Swaps in a nanobody against a molybdopterin synthase sulfur carrier subunit

Target, the molybdopterin synthase sulfur carrier subunit from Acidobacteriota: MNRQIQVKVLFFGATAEITKTREIDIEIPANMKAGELLNQITCKFPSLKNYSLLMAVNQEYANAEKILEDRDEIAIFTPVSGG

Starting nanobody (numbered sequentially, like the target): EVQLAESGGGLVEPGGSLRLSCAASGRNSKIYEMGWGRQAPGKQRELVATIPYIGITQYVDSVKGRFTISRDNAKNTVYLQMNSLKPEDTAVYYCNADASGYGGEIYYSWGQGTQVTVSS

The two are predicted to dock like this:
Amino acid sequence: MNRQIQVKVLFFGATAEITKTREIDIEIPANMKAGELLNQITCKFPSLKNYSLLMAVNQEYANAEKILEDRDEIAIFTPVSGG
Amino acid sequence: EVQLAESGGGLVEPGGSLRLSCAASGRNSKIYEMGWGRQAPGKQRELVATIPYIGITQYVDSVKGRFTISRDNAKNTVYLQMNSLKPEDTAVYYCNADASGYGGEIYYSWGQGTQVTVSS
């Protein structure tokens, strides 16, 4: 039986403006990686594919290999770039 | 919907420090992220530091280790502690906020700016 978990995705700055969304609640398979969730999000909001994206899970930066847990909060940003 | 008032700019010698403050008013607005940008003469405004309400900070590389952004949610105020200032940091510094409007609209607001001048 494929167990489902619920997570919250948060958007800030440019990602909030692009998606017109501050947050969504989403049900995903248990043991999904953060990178897989990000792929689902960029499919839902294709304009995000034009940007470099950073993730934080529960207020800590995370890479694509982070395993998501029930009630995790995943924030998606664009980086602050400088020259 | 959100009014931003910066303070703390001034003239300082290289190696010195300044602390900028920015108070947001319009207390019924939800403020999701605050930050600082700067604009040097003849250049485009650039973001310098950001802090969303969840507390994770970002900095442009040129200021990492020298500047610290912080937020006082009770006062709706963001601060920028600027240490080890260099002449290259000379700019007008603008506070910004990412806020929701009454109908759920997403707005970026910028303040009027405060001058920081670093000269020997």
């Amino acid at each position: 039986m494929n167990r489902q978990i619920q997570v919250k995705v948060l958007f800030f700055g440019a990602t909030a403006e692009i998606t017109k969304t501050r947050e969504i609640d989403i049900e995903i398979p248990a043991n999904m990686k953060a990178g897989e969730l990000l792929n689902q999000i960029t499919c839902k909001f294709p304009s995000l594919k034009n940007y470099s994206l950073l993730m934080a899970v529960n207020q800590e930066y995370a890479n694509a290999e982070k395993i998501l847990e029930d009630r995790d909060e995943i924030a998606i940003f664009t980086p602050v770039s400088g020259g | 919907e959100v009014q931003l008032a910066e303070s703390g700019g001034g003239l300082v010698e290289p190696g010195g420090s300044l602390r900028l403050s920015c108070a947001a008013s319009g207390r019924n607005s939800k403020i999701y992220e605050m930050g600082w940008g700067r604009q040097a003469p003849g250049k485009q405004r650039e973001l310098v530091a950001t802090i969303p309400y969840i507390g994770i900070t970002q900095y442009v590389d040129s200021v990492k280790g020298r500047f610290t952004i912080s937020r006082d949610n009770a006062k709706n105020t963001v601060y920028l502690q600027m240490n080890s200032l260099k002449p290259e940091d000379t700019a007008v510094y603008y506070c910004n906020a990412d806020a929701s409007g009454y109908g759920g609209e997403i707005y970026y607001s910028w303040g009027q700016g405060t001058q920081v001048t670093v000269s020997s």

Every structure and every effect on binding described here came from computation, not experiment.

Round 1. Y102S/Y108D, compared with the starting design, was predicted to enhance affinity. Both swaps lay in CDR3, and position 102 made no lasting contact before or after. Y108 had touched target G13 and E17 and hydrogen-bonded to the G13 backbone, whereas D108 merely put a like charge near E17. Binder I106 gained contact with target T21, but the contacts did not readily explain the improvement. Both swaps were kept.

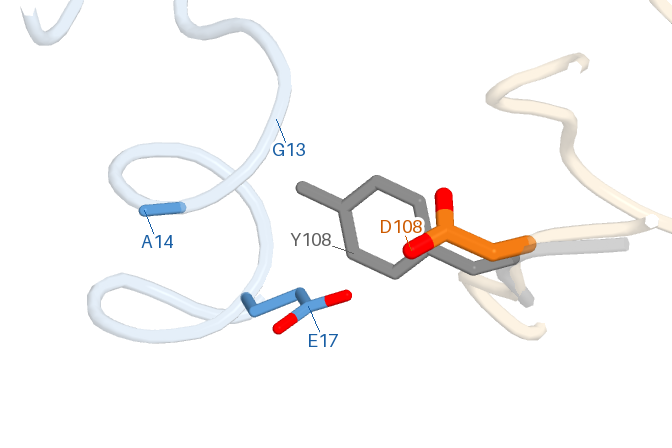
Y108D beside target G13, A14 and E17, with the old side chain gray, the new one orange and target residues blue. Only one of the repeated predictions is pictured each time, with dashes for its possible hydrogen bonds; the discussion ignores those that don't recur across predictions.

Round 2. I54M/I56M, in CDR2, strongly disfavored predicted binding. I54 had rested against target F12 and Q59, and I56 against the target's Q59–Y61 loop. The variant could not be placed reliably, perhaps because flexible methionines fitted these surfaces less well than compact, branched isoleucines. The pair was dropped.

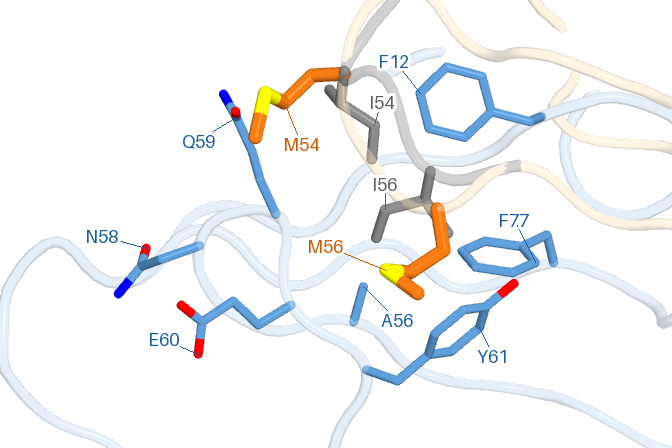
I54M/I56M laid onto the earlier pose, near target F12, Q59, E60 and Y61.

Round 3. With I106Y/Y107F in CDR3, the binder was expected to bind far less tightly. I106 had nestled among target A16, E17, K20, T21 and R22, while Y107 had no stable contact. No dependable binding mode emerged, possibly because tyrosine was too bulky at 106. Neither swap was kept.

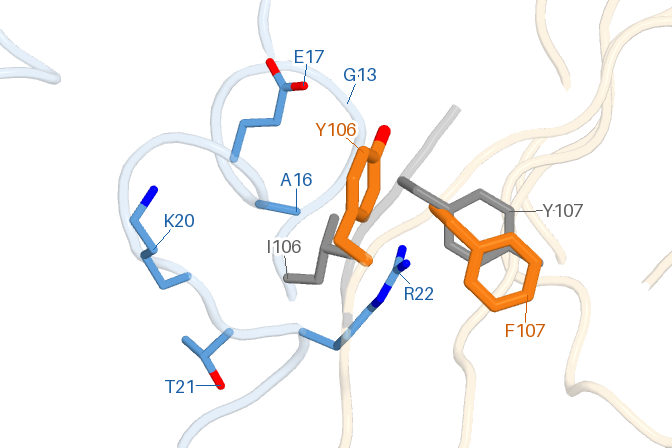
I106Y/Y107F near target A16, E17, K20 and R22.

Round 4. Introduced into the binder, Y32Q/D98E gave a severely compromised predicted affinity. Y32 in CDR1 had lain against target F12 and R22, and D98 in CDR3 had formed a salt bridge with R22 and a hydrogen bond to the G13 backbone. The variant's placement was uncertain. Glutamate preserved the charge, so its extra length or the missing ring may have been responsible. Both were discarded.

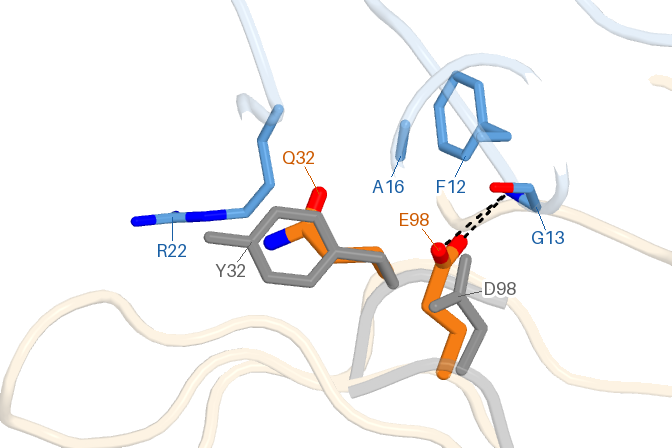
Y32Q/D98E near target F12, G13 and R22.

Round 5. When N28T/P52L was introduced into the best design so far, predicted binding improved. Position 28 in CDR1 stayed clear of the target. In CDR2, P52 had touched target F12, and L52 reached F77 as well, plausibly covering more of this aromatic patch, although it was not tested alone. Framework L47 gained contact with target V80, while binder E33 lost F12 and I106 lost K20 and T21. Both swaps were carried forward.

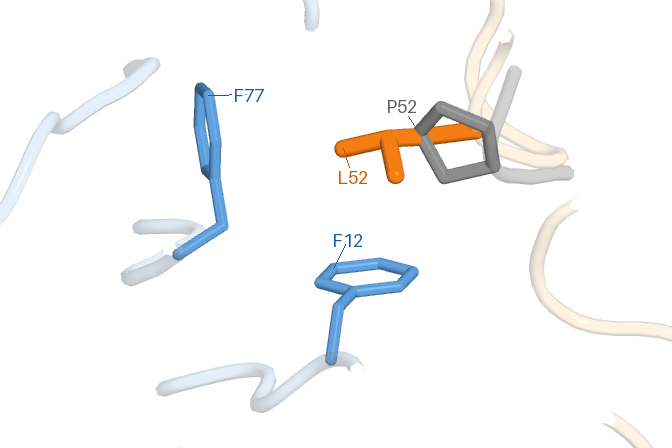
P52L beside target F12 and F77.

Round 6. Y32F/I54R, compared with the best design so far, was predicted to reduce affinity sharply. F32 retained the tyrosine's contacts with target F12 and R22, but R54 kept only Q59 and let go of F12. Binder L47 also lost target V80, among other shifts. A charged side chain probably suited F12 poorly, though the missing hydroxyl could also have mattered. The pair was rejected.

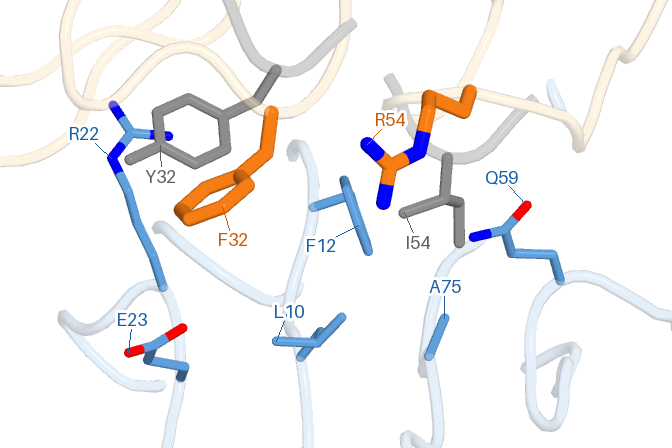
Y32F/I54R near target F12, R22 and Q59.

Round 7. L52I/A99N, spanning CDR2 and CDR3, heavily disfavored modelled binding. N99 preserved the backbone hydrogen bond to target R22. I52 still touched target F12 but missed F77, suggesting that shape mattered beyond hydrophobicity. Binder I54 lost F12 and L47 lost V80, and new contacts elsewhere apparently did not compensate. Neither swap was retained.

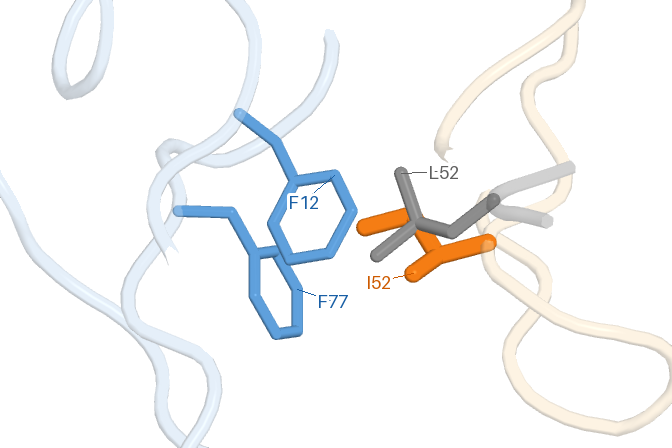
L52I beside target F12 and F77.

Round 8. With Y32N/L52R/D98Y, the binder was expected to bind much less tightly. The swaps replaced two side chains lying on target F12 with polar ones and removed the acid paired with target R22. Any of these could have left the binding mode unresolved, as it was here. All were dropped.

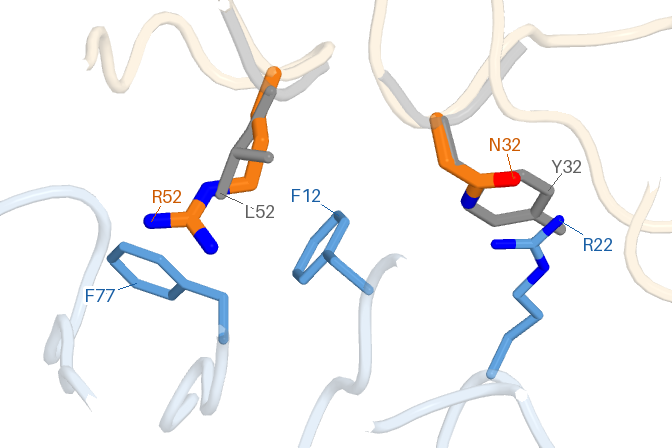
Y32N and L52R laid onto the earlier pose, near target F12, R22 and F77.

Round 9. Introduced into the binder, Y53F/A99S gave a much poorer predicted affinity. Y53 in CDR2 had leaned on target F12, and A99 had bonded to target R22 through its backbone. No reliable complex was obtained, and those contacts did not explain why such mild changes cost so much. The pair was set aside.

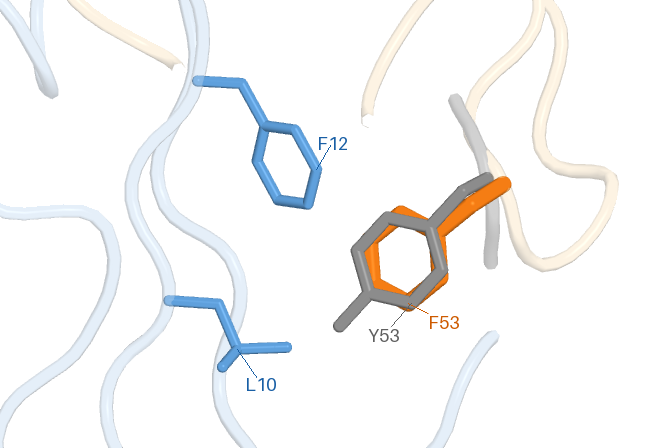
Y53F laid onto the earlier pose, near target L10 and F12.

Round 10. When Y53F/I56E/S100A was introduced, predicted binding declined steeply, with no trustworthy placement. Besides altering the ring next to target F12, the swaps removed the hydrogen bond from S100 in CDR3 to target R22. I56 had sat among target A56, Q59, E60, Y61 and F77, a partly hydrophobic site with its own acid that seemed ill suited to glutamate. None was kept.

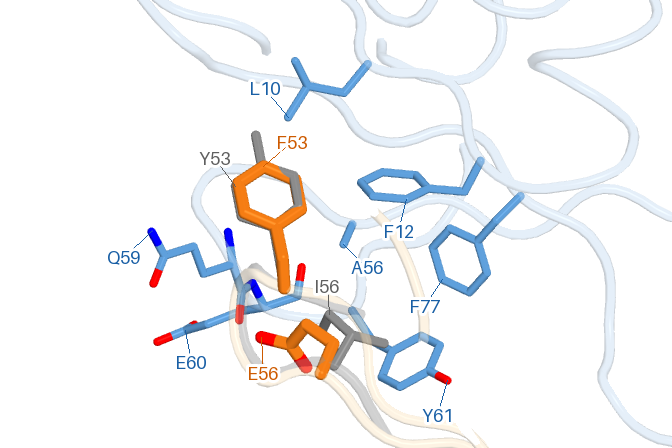
Y53F and I56E laid onto the earlier pose, near target F12, E60, Y61 and F77.

Round 11. L52N/Y59W, both in CDR2, was predicted to reduce affinity greatly against the best design so far. Y59 had only grazed target V80, whereas L52 had bridged F12 and F77. The variant's position was unresolved. A polar amide between those rings was a plausible cause, as was the tryptophan's bulk. Both were discarded.

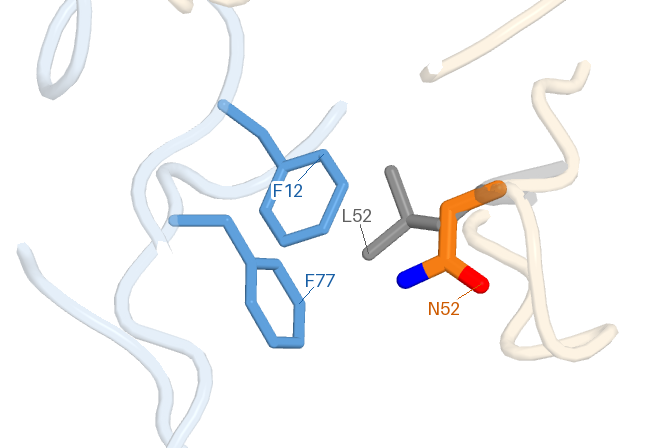
L52N laid onto the earlier pose, beside target F12 and F77.

Round 12. Y32R/L52F/I106V, spread across the CDRs, strongly disfavored predicted binding and gave no dependable complex. Arginine at 32 risked repelling target R22, phenylalanine at 52 may have crowded F12 and F77, and valine offered less surface to A16, E17 and R22. The effects could not be separated, and the set was dropped.

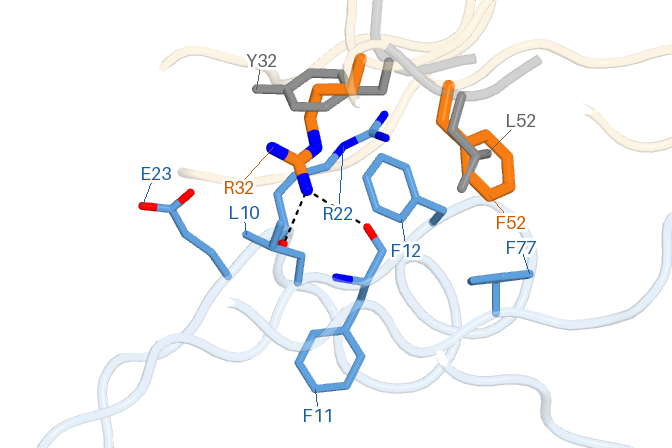
Y32R and L52F near target F12, R22 and F77.

Round 13. With Y53N/I56M/S100I, the binder was expected to bind far more weakly. N53 scarcely reached target F12. M56 kept target A56, Q59 and Y61 but lost E60 and F77, and I100 touched R22 without the serine's hydrogen bond. The losses at 56 and 100 offered a plausible explanation. The set was rejected.

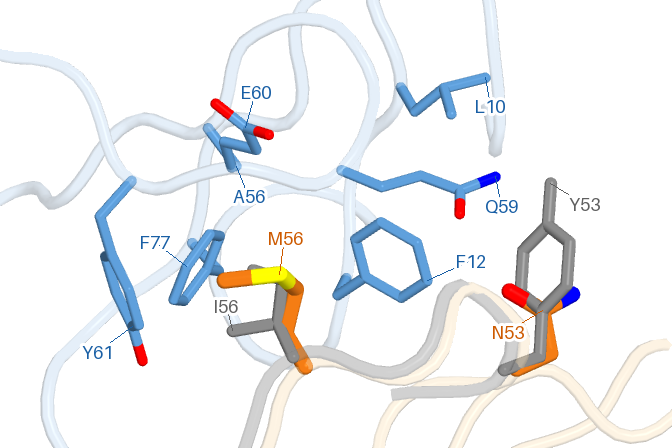
Y53N and I56M near target F12, Q59, Y61 and F77.

Round 14. Introduced into CDR2, T50E/I54L gave a greatly compromised predicted affinity. E50 touched target V80 as threonine had, but brought a charge to a nonpolar neighbor. L54 held Q59 and lost F12. Either change may have outweighed new polar links from binder K30 and Y32 to target E23, and from binder E33 to the G13 backbone. Neither was kept.

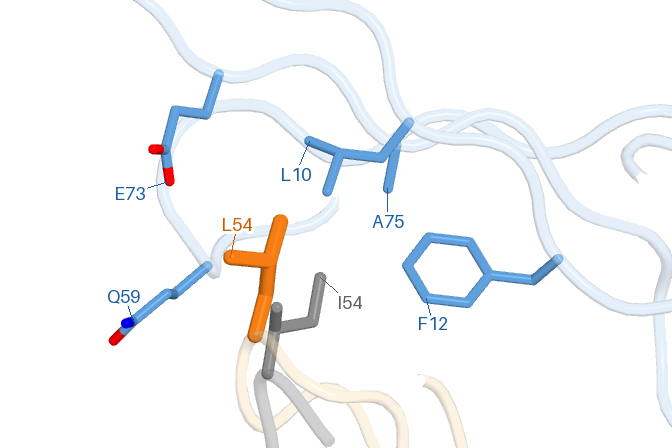
I54L near target L10, F12 and Q59.

Round 15. When I54S/Q58V/I106K was introduced, predicted binding fell sharply and the pose became uncertain. Q58 in CDR2 had touched target F77, P79 and V80 and hydrogen-bonded to the T78 and V80 backbone, which a valine side chain could not do. Serine shrank the group facing target F12, and lysine put a like charge by R22. Each could have contributed, and all were dropped.

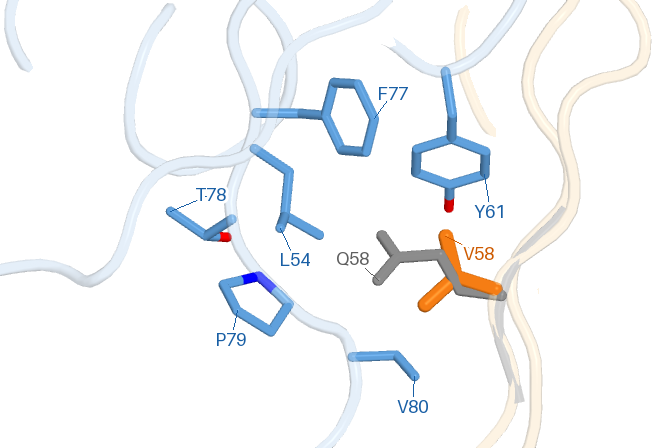
Q58V laid onto the earlier pose, near target F77, T78, P79 and V80.

Round 16. T50G/Y53D/A99S, compared with the best design so far, was predicted to enhance affinity. G50 and D53 only brushed target V80 and F12, respectively, where their predecessors had made fuller contact. S99 kept the backbone hydrogen bond to target R22, and binder I106 regained K20. The contacts left the gain largely unexplained, but showed that neither A99S nor losing the ring at 53 was always costly. All three swaps were carried forward.

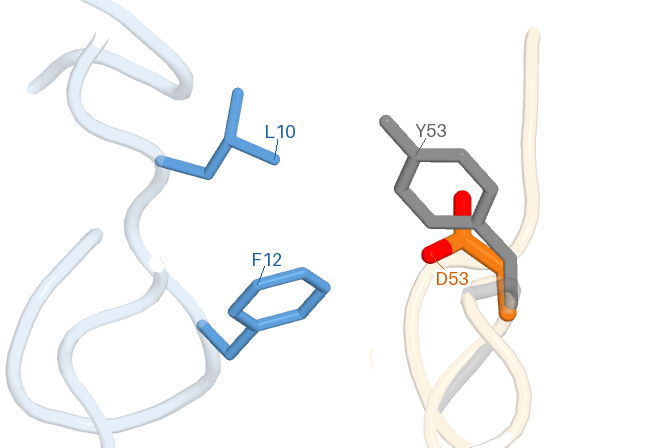
Y53D beside target L10 and F12.

Round 17. Y32T/D98A, in CDR1 and CDR3, strongly disfavored computed binding. T32 still touched target F12 and R22, but A98 gave up both the R22 salt bridge and the G13 hydrogen bond. Backbone hydrogen bonds between binder S99 and R22, and between binder Q58 and V80, also vanished. A new salt bridge from binder D53 to R22 apparently could not replace this network. The pair was discarded.

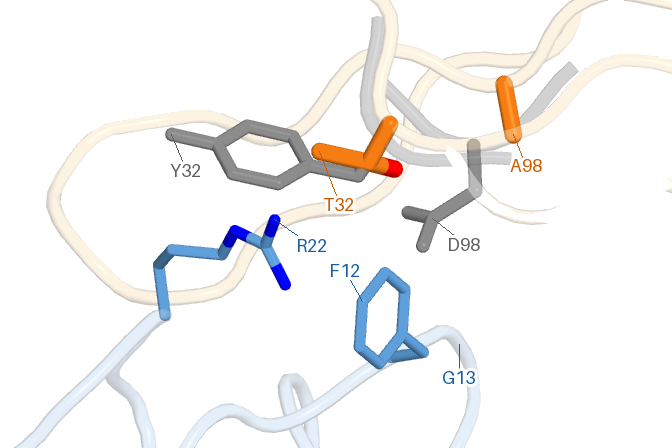
Y32T/D98A near target F12, G13 and R22.

The best design overall came from round 16 and carried N28T/T50G/P52L/Y53D/A99S/Y102S/Y108D. It had a confidently modelled interface and was predicted to bind far better than the start.

Final sequence: EVQLAESGGGLVEPGGSLRLSCAASGRTSKIYEMGWGRQAPGKQRELVAGILDIGITQYVDSVKGRFTISRDNAKNTVYLQMNSLKPEDTAVYYCNADSSGSGGEIYDSWGQGTQVTVSS

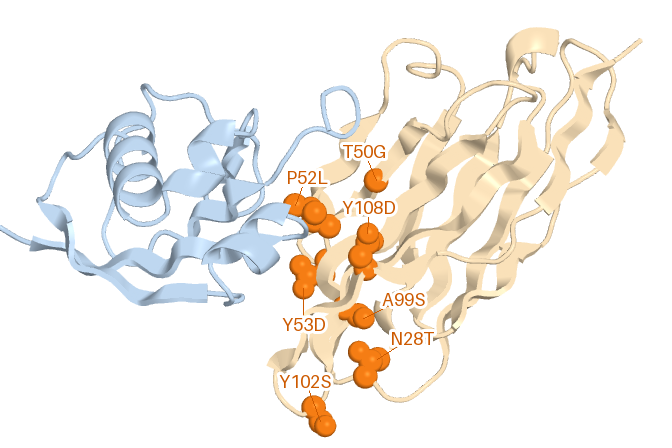
The final complex, with the target pale blue, the binder pale orange and side chains differing from the start as orange spheres.

On the target's strand residues F12 and F77 and the nearby Q59–Y61 loop, the predictions favored closely fitting aliphatic side chains: leucine at binder position 52 and isoleucine at 54 and 56. Binder Y32 spanned F12 and R22. Around target R22 and G13, they favored a short acid at 98, a hydrogen-bonding serine at 100 and the backbone bond from 99, with I106 against the helical A16 and E17. Along the target's T78–S81 loop, binder Q58 supplied hydrogen bonds and framework L47 and V60 covered V80, while the T57 backbone bonded to target Y61.

Binder positions 50, 53, 102 and 108 accepted smaller residues in favorable combinations. The predictions argued against charged, polar or reshaped side chains at 52, 54 and 56, and against replacing Y32, Q58, D98, S100 or I106. Because swaps always came in groups, and D98 never changed without Y32, each single-position preference remained an inference.